Designing a minibinder against a tail fiber assembly protein

The surface this binder covers has two parts: a set of short strands and loops near the target's N-terminus, and one face of a helix that mixes hydrophobic and charged side chains. The target is a tail fiber assembly protein from Luteibacter anthropi, and the binder is an 86-residue sheet with a helix. Every structure and binding outcome here comes from prediction, with nothing measured.

Target sequence: MARYQLTSNPGYVHDTETGAFVPRTGTYQSDLFQAWLDQGHVPDPVPALSPEEILSFNIGRQRDLLRSAAEAIAPLQDATDLGVATQEEANALNGWKAYRVQLNRADTSVANPAWPAVPGQSAG

Starting binder: GYYVLISYEGRRFLIFVDGDRFVVLTFHRGRSIRLSFDIDDPDDVDPTVYVFDDDGNEEEVDADDEDIEEVVRVARRLYRSFIRNR

Structure prediction before any mutation:
Amino acid sequence: MARYQLTSNPGYVHDTETGAFVPRTGTYQSDLFQAWLDQGHVPDPVPALSPEEILSFNIGRQRDLLRSAAEAIAPLQDATDLGVATQEEANALNGWKAYRVQLNRADTSVANPAWPAVPGQSAG
Amino acid sequence: GYYVLISYEGRRFLIFVDGDRFVVLTFHRGRSIRLSFDIDDPDDVDPTVYVFDDDGNEEEVDADDEDIEEVVRVARRLYRSFIRNR
């Protein structure tokens, strides 16, 4: 087992000795990883998952995304139901509902489901 | 947002941040487990734990439960590393 492993996120590698999530660049730990590569070492590849793990992780992710969508929808729906939604709130509601429809249609049995983009995207 | 699939100590984990929570998903003894930690209280390393069956039914389980002791220990190490390097 190599000290470092590639993750499903190309911006990070995993230090299997410490448990740290190491950015590819920009930190002291990134520099240590680069030095390790320069010694001729190769990180382990992104983990392969069994069918059971694929299904389990995808369902867990889908459940998490659906919960977040429901939380975003609830107040927007209330404002709409009460007839006091602004145009911005109505647009947001439609966006979150479209997202939730796509989430529910995602194929959780494949390694890389087509996850819809999160509406609004205030975070990066 | 932040989704990272890793292999660590013989286990696969899907890790992400959900608002103020650091979330760890894994598969243990035929069941899915979701562990979450409150990032706003980083000294509290006692996760909230849910165990799921194949039908998606969930049960909250004590973090001290012997059946998941090893999973909790590894998840705590991942969380502590996340907090230290965030």
């Amino acid at each position: 087992m190599a000290r470092y492993q590639l993750t499903s996120n190309p911006g990070y590698v995993h230090d299997t000795e410490t448990g740290a999530f190491v950015p590819r660049t920009g930190t002291y730990q990134s520099d240590l990883f680069q030095a390790w590569l320069d010694q001729g070492h190769v990180p382990d590849p992104v983990p392969a998952l069994s069918p059971e793990e694929i299904l389990s992780f995808n369902i867990g992710r889908q459940r998490d995304l659906l919960r977040s969508a429901a939380e975003a929808i609830a107040p927007l729906q209330d404002a709409t139901d009460l007839g006091v939604a602004t145009q911005e709130e109505a647009n947001a509601l439609n966006g979150w509902k479209a997202y939730r429809v796509q989430l529910n249609r995602a194929d959780t049995s494949v390694a890389n489901p087509a996850w819809p983009a999160v509406p609004g995207q205030s975070a990066g | 947002g932040y989704y990272v699939l890793i292999s660590y100590e013989g286990r696969r984990f899907l890790i992400f941040v959900d608002g103020d929570r650091f979330v760890v998903l894994t598969f243990h003894r035929g069941r899915s487990i979701r562990l979450s930690f409150d990032i706003d209280d980083p000294d509290d390393v006692d996760p909230t734990v849910y165990v799921f069956d194949d039908d998606g039914n969930e049960e909250e389980v004590d973090a001290d439960d012997e059946d998941i002791e090893e999973v909790v220990r590894v998840a705590r190490r991942l969380y502590r590393s996340f907090i230290r390097n965030r």

Each mutant changes the binder and is compared with the working design, the best so far.

What does Leu5Ile/Leu14Ile/Phe16Pro do to the starting binder? Result: predicted affinity falls sharply. The original residues, in strands 1 and 2, touch target Pro47, Leu49, Phe57 and Asp64, but the mutant cannot be placed reliably. Proline lacks a backbone NH and may disrupt the sheet, though the changes cannot be separated.

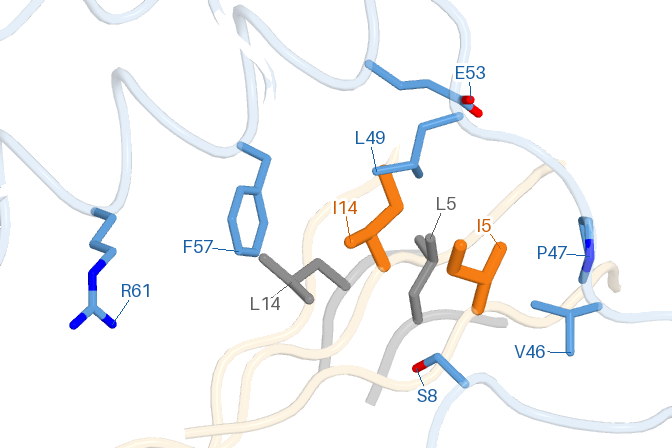
Leu5Ile and Leu14Ile near target Pro47, Leu49 and Phe57, with old side chains gray, new ones orange and target residues blue. Only one of the repeated predictions is pictured each time, with dashes for its possible hydrogen bonds; the description keeps to bonds found in a majority of the models.

How does Tyr8Ala/Arg12Lys/Glu58Ala compare? Result: predicted affinity falls. Binder Lys12 keeps the salt bridge to target Glu53 but leaves Phe57. The alanines give up the tyrosine's contacts with target His14, Thr16 and Gly19 and the glutamate's salt bridge to Arg63, probably for lack of reach.

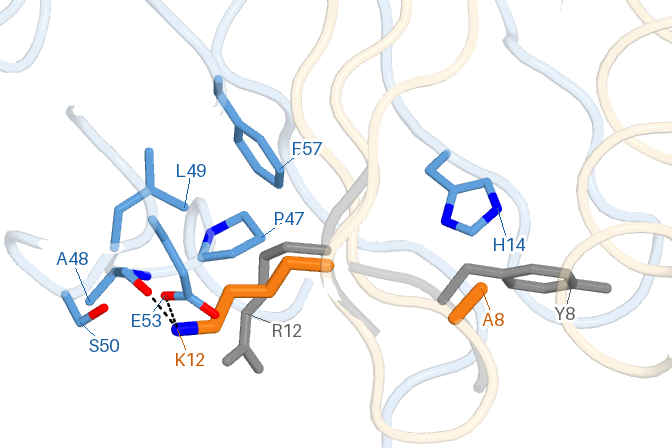
Arg12Lys and Tyr8Ala with target His14, Glu53 and Phe57.

What about Phe27Trp/Arg34His/Phe52Tyr, across strands 3 to 5? Result: the mutant has lower predicted affinity. Binder Trp27 keeps target Ser56 but loses Glu52, and His34 trades a salt bridge to target Asp64 for contact with Gly60. A hydrogen bond from binder Tyr52 to target Arg67 apparently does not compensate.

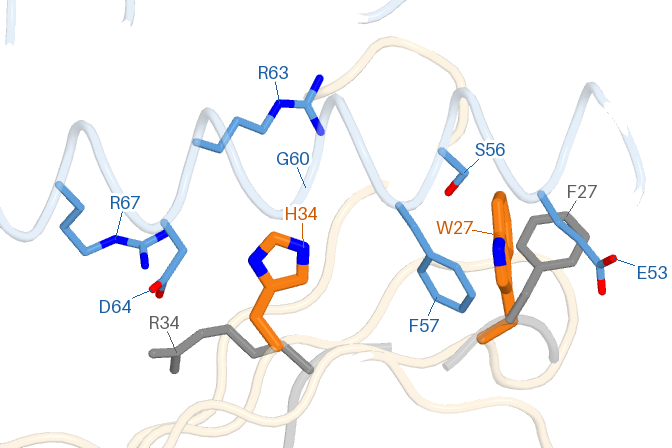
Phe27Trp and Arg34His with target Ser56, Gly60 and Asp64.

What happens with Gly1Ser/Leu25Met/Ser32Leu? Result: predicted affinity rises, and this becomes the working design. In strand 3, binder Met25 extends leucine's contact with target Gly60 to Phe57 and Arg61. Next door, Leu32 exchanges a hydrogen bond to target Ser56 for contact with Phe57, while binder Ser1 makes no lasting contact. Hydrophobic cover for the target helix is a plausible explanation.

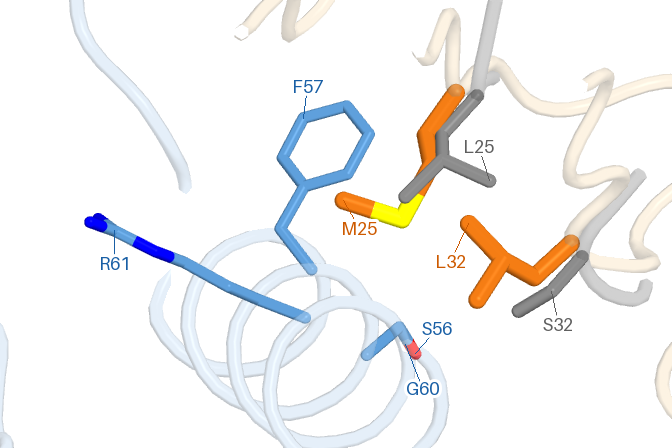
Leu25Met and Ser32Leu with target Ser56, Phe57, Gly60 and Arg61.

Where does Leu5Ile/Glu58Lys lead? Result: a steep fall in predicted affinity. Binder Ile5 still hydrogen-bonds through its backbone to target Ser8 but loses Pro47. In strand 6, Lys58 replaces a glutamate that grazes target Arg63 and brings positive charge near Arg67. Either poorer fit or repulsion could be responsible.

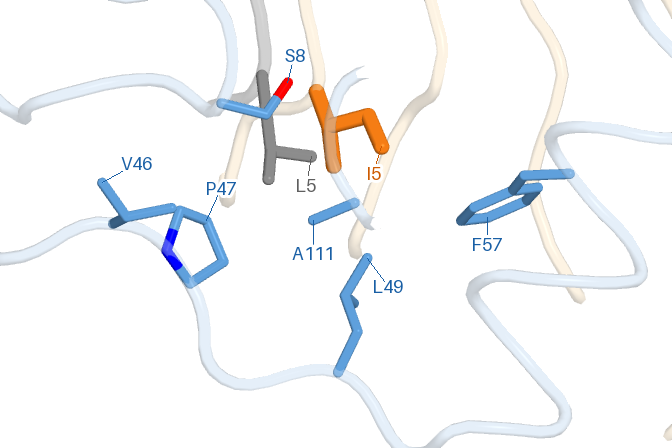
Leu5Ile with target Ser8, Pro47 and Leu49.

How does strand 1 respond to Leu5Phe/Ser7His/Tyr8Thr? Result: predicted affinity falls a long way. The old residues hydrogen-bond to target Ser8 and Gln5 and lie against His14, whereas the mutant has no dependable bound arrangement. Reshaping this strand may spoil its fit.

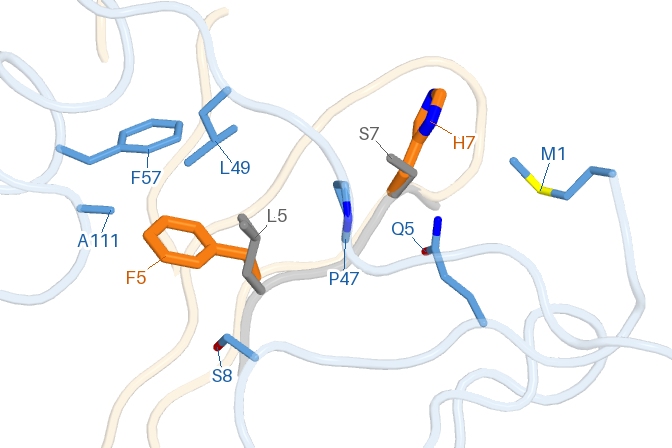
Leu5Phe and Ser7His with target Gln5, Ser8 and Pro47.

What follows from Tyr2Leu/Arg12Tyr/Arg77Lys? Result: predicted affinity falls. Binder Leu2 keeps its contacts with target Tyr12 and Phe21, and Lys77 loses only a glancing touch on Thr18. The binder's new Tyr12 lies across target Pro47, Leu49 and Phe57 but cannot form a salt bridge with Glu53, a possible cost.

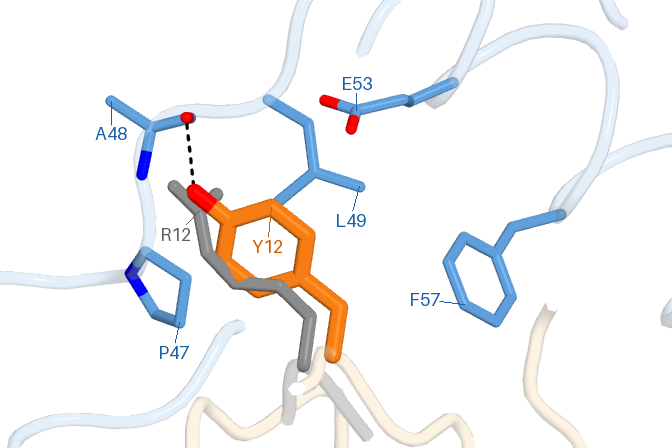
Arg12Tyr with target Pro47, Leu49, Glu53 and Phe57.

How does Ser7Arg/Arg34Trp/Phe52Gln fare? Result: the fall in predicted affinity is large. Binder Arg7 adds contact with target Pro47, but Trp34 leaves Asp64 for Gly60, and Gln52 only brushes Arg63, where phenylalanine rested. A looser hold on the target helix may be the reason.

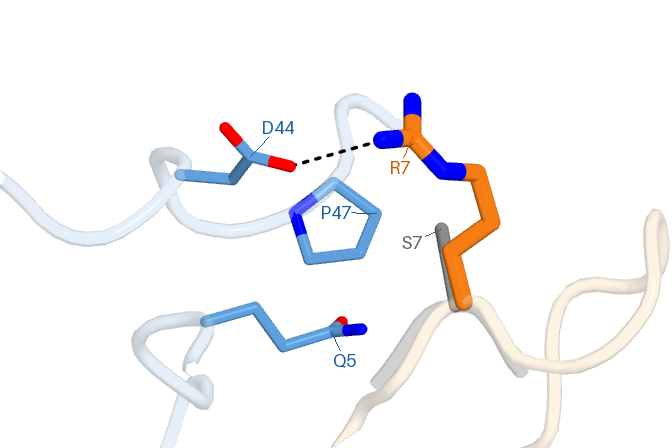
Ser7Arg with target Gln5, Asp44 and Pro47.

What is the effect of Tyr2Asp/Val4Met/Val23Ile? Result: predicted affinity rises, so these changes join the working design. Binder Asp2 leaves target Tyr12 and Phe21 for a salt bridge with Arg61, while the longer Met4 reaches target Tyr12 as well as Thr7 and Phe21. Binder Ile23 settles against target Asp64, which valine hardly reached. Charge pairing and fuller packing may both contribute.

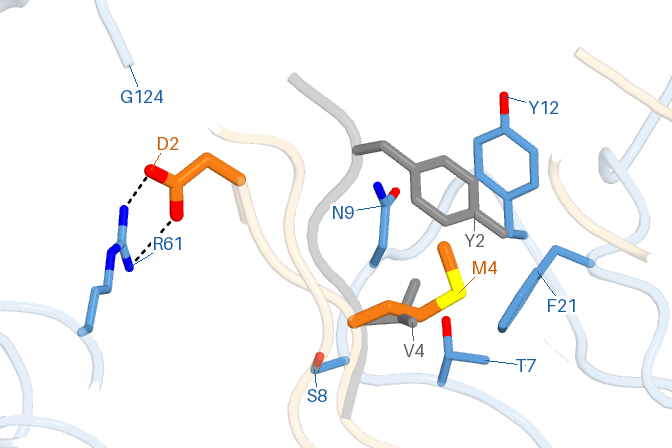
Val4Met and Tyr2Asp with target Tyr12, Phe21 and Arg61.

And Ser1Leu/Arg12Phe/Asn85Leu? Result: down goes predicted affinity, by a wide margin. The leucines swap hydrogen bonds to target Asn9 and Gln29 for contacts with Tyr12 and Pro23. Binder Phe12 covers target Pro47, Leu49 and Phe57 but forfeits the Glu53 salt bridge and Ala48 hydrogen bond. Nonpolar contact seems a poor substitute here.

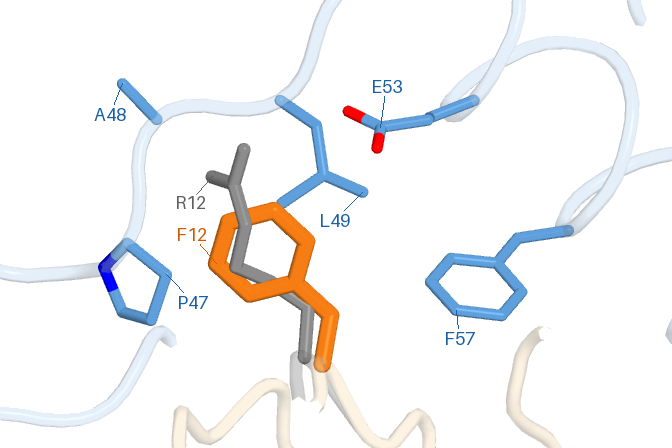
Arg12Phe with target Ala48, Leu49, Glu53 and Phe57.

What comes of Arg34Tyr/Phe52His/Phe82Asn? Result: predicted affinity holds about level, and the working design stays. Binder Tyr34 hydrogen-bonds to target Asp64 and Arg67, removing a like-charge pairing, and Asn82 gains hydrogen bonds to the backbone of target Gly19 and Phe21. However, binder His52 loosens contact with target Gly60 and Arg63, so gains and losses may cancel.

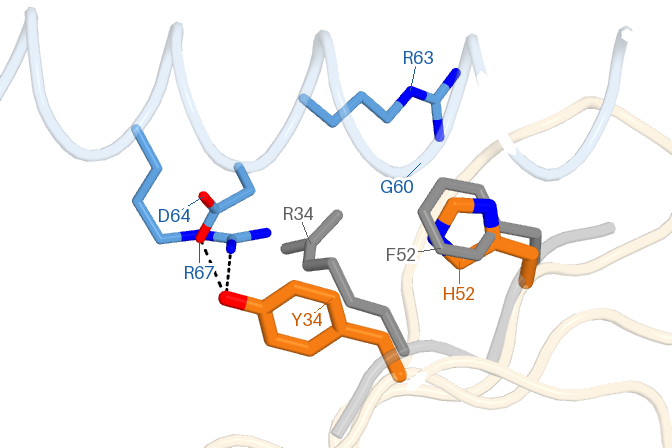
Arg34Tyr and Phe52His with target Gly60, Arg63, Asp64 and Arg67.

What does Ser36Glu/Ser81Leu bring? Result: predicted affinity falls steeply. Binder Glu36 gains a salt bridge to target Arg67, but in the binder's helix Leu81 loses serine's hydrogen bond to the target Thr18 backbone. Binder Tyr8 also leaves target His14, Thr16 and Gly19, suggesting that the bulkier leucine displaces this edge.

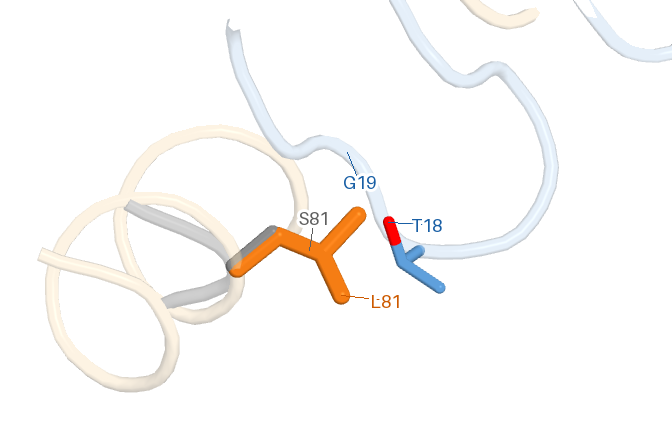
Ser81Leu with target Thr18 and Gly19, the old binder laid onto the new pose.

How does Asp18Val/Arg34His behave? Result: much lower predicted affinity. Binder Asp18, although close to the like-charged target Asp64, forms a salt bridge with Arg67 and a hydrogen bond with Ser68; valine only touches Leu65. Binder His34 hydrogen-bonds to target Asp64 but loses Gly60 and Arg63. The lost polar links may explain the fall.

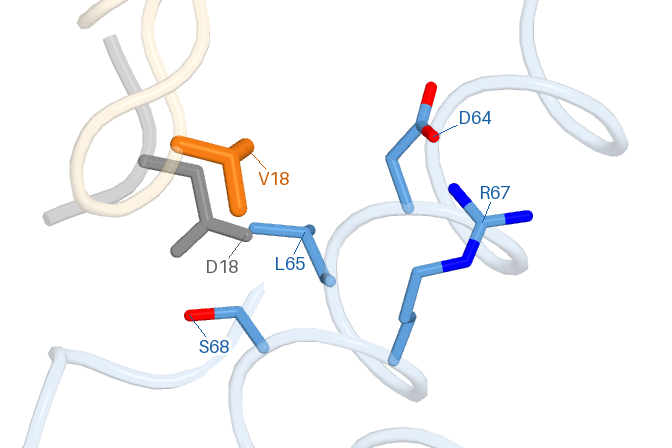
Asp18Val with target Asp64, Leu65, Arg67 and Ser68.

What happens under Met4Pro/Arg21Ser/Met25Tyr? Result: predicted affinity falls heavily. Binder Pro4 loses target Tyr12 and Phe21 and may distort strand 1, while Ser21 drops a faint contact with target Arg67. Binder Tyr25 hydrogen-bonds to target Gly60 and Asp64 but leaves Arg61, and its bulk may push neighbours aside.

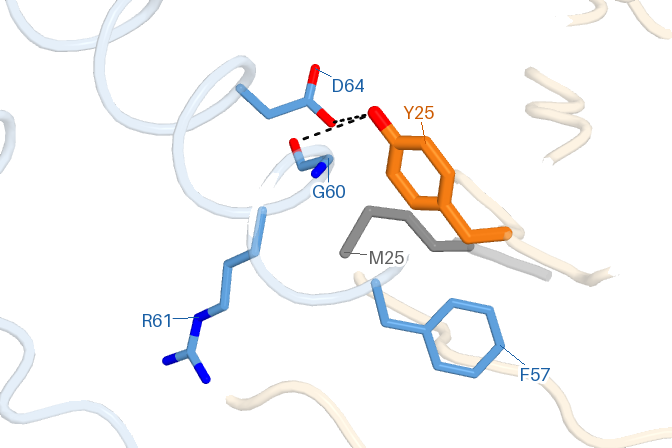
Met25Tyr with target Phe57, Gly60, Arg61 and Asp64.

How about Tyr3Phe/Ile23Met? Result: this pair lowers predicted affinity greatly. Binder Phe3 touches target Arg61 but lacks the earlier backbone hydrogen bond to Ser8. Binder Met23 still meets target Asp64, while binder Arg34 loses Gly60 and Arg63. These modest shifts do not readily explain so large a fall.

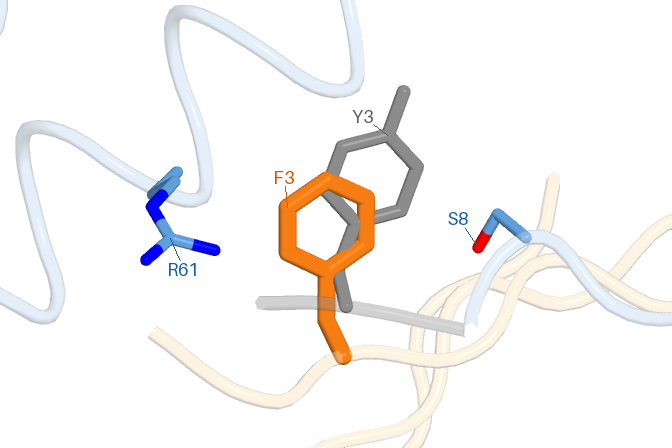
Tyr3Phe with target Ser8 and Arg61.

What does Ile23Met/Phe27Trp do in strand 3? Result: predicted affinity falls far. Binder Trp27 loses phenylalanine's contact with target Phe57. Binder Met23 keeps target Asp64, but binder Arg34 again loses Gly60 and Arg63. Methionine may disturb its neighbour, although it is never tested alone.

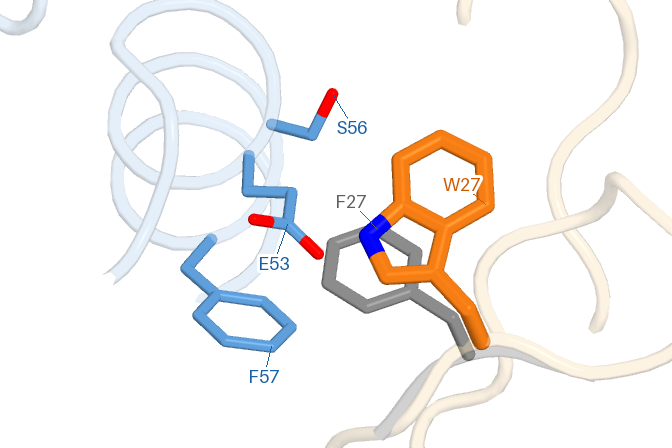
Phe27Trp with target Glu53, Ser56 and Phe57.

What is the outcome of Tyr3Asp/Asn85Gln? Result: predicted affinity rises, and both changes are kept. Binder Asp3 retains the backbone hydrogen bond to target Ser8 and adds a salt bridge to Arg61, while Asp2 now hydrogen-bonds to target Asn9. The longer binder Gln85 leaves target Gln29 to lie against Ala20 and Phe21, hydrogen-bonding to the latter's backbone. Either change could supply the gain.

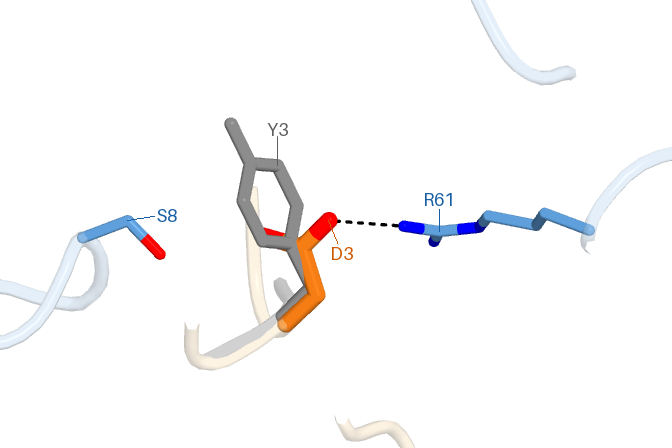
Tyr3Asp with target Ser8 and Arg61.

This design is the best overall, with a confidently modelled interface and far higher predicted affinity than the start. It carries Gly1Ser/Tyr2Asp/Tyr3Asp/Val4Met/Val23Ile/Leu25Met/Ser32Leu/Asn85Gln.

Final binder: SDDMLISYEGRRFLIFVDGDRFIVMTFHRGRLIRLSFDIDDPDDVDPTVYVFDDDGNEEEVDADDEDIEEVVRVARRLYRSFIRQR

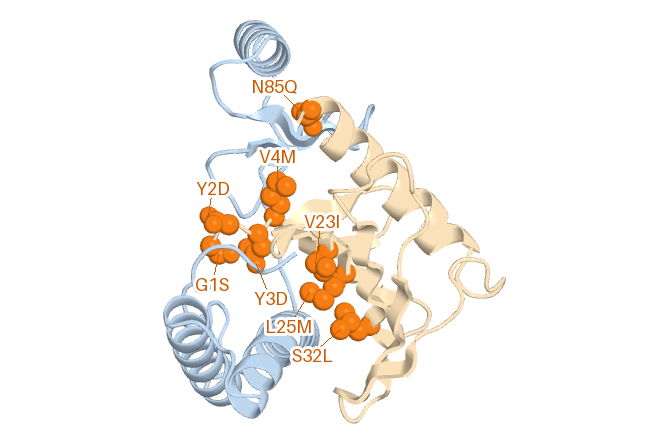
The final complex, with the target pale blue, the binder pale orange and side chains that differ from the start as orange spheres.

What, then, does this target want? Because changes come in groups, the lessons for single positions are inferences. The predictions favor a binder strand whose backbone hydrogen-bonds to target Gln5 and Ser8, with hydrophobic Met4 against target Tyr12 and Phe21, Leu5 against Pro47 and Leu49, and aromatic Tyr8 against His14. From the binder's helix, they favor a small polar Ser81 beside target Thr18 and a longer polar Gln85 at Phe21.

Along the target helix, they favor hydrophobic binder Leu14, Met25, Phe27 and Leu32 around target Phe57, Ile23 against Asp64 and Phe52 against Arg63. Around these, they favor matched charges: binder Arg12 for target Glu53, an aspartate at binder position 2 or 3 for Arg61, and acidic Asp18 and Glu58 near Arg67. Binder position 34 appears to accept arginine or tyrosine.

The predictions argue against proline in the binder's strands, replacing its Leu5 or Arg12, methionine at 23, tryptophan at 27, leucine at 81 and lysine at 58.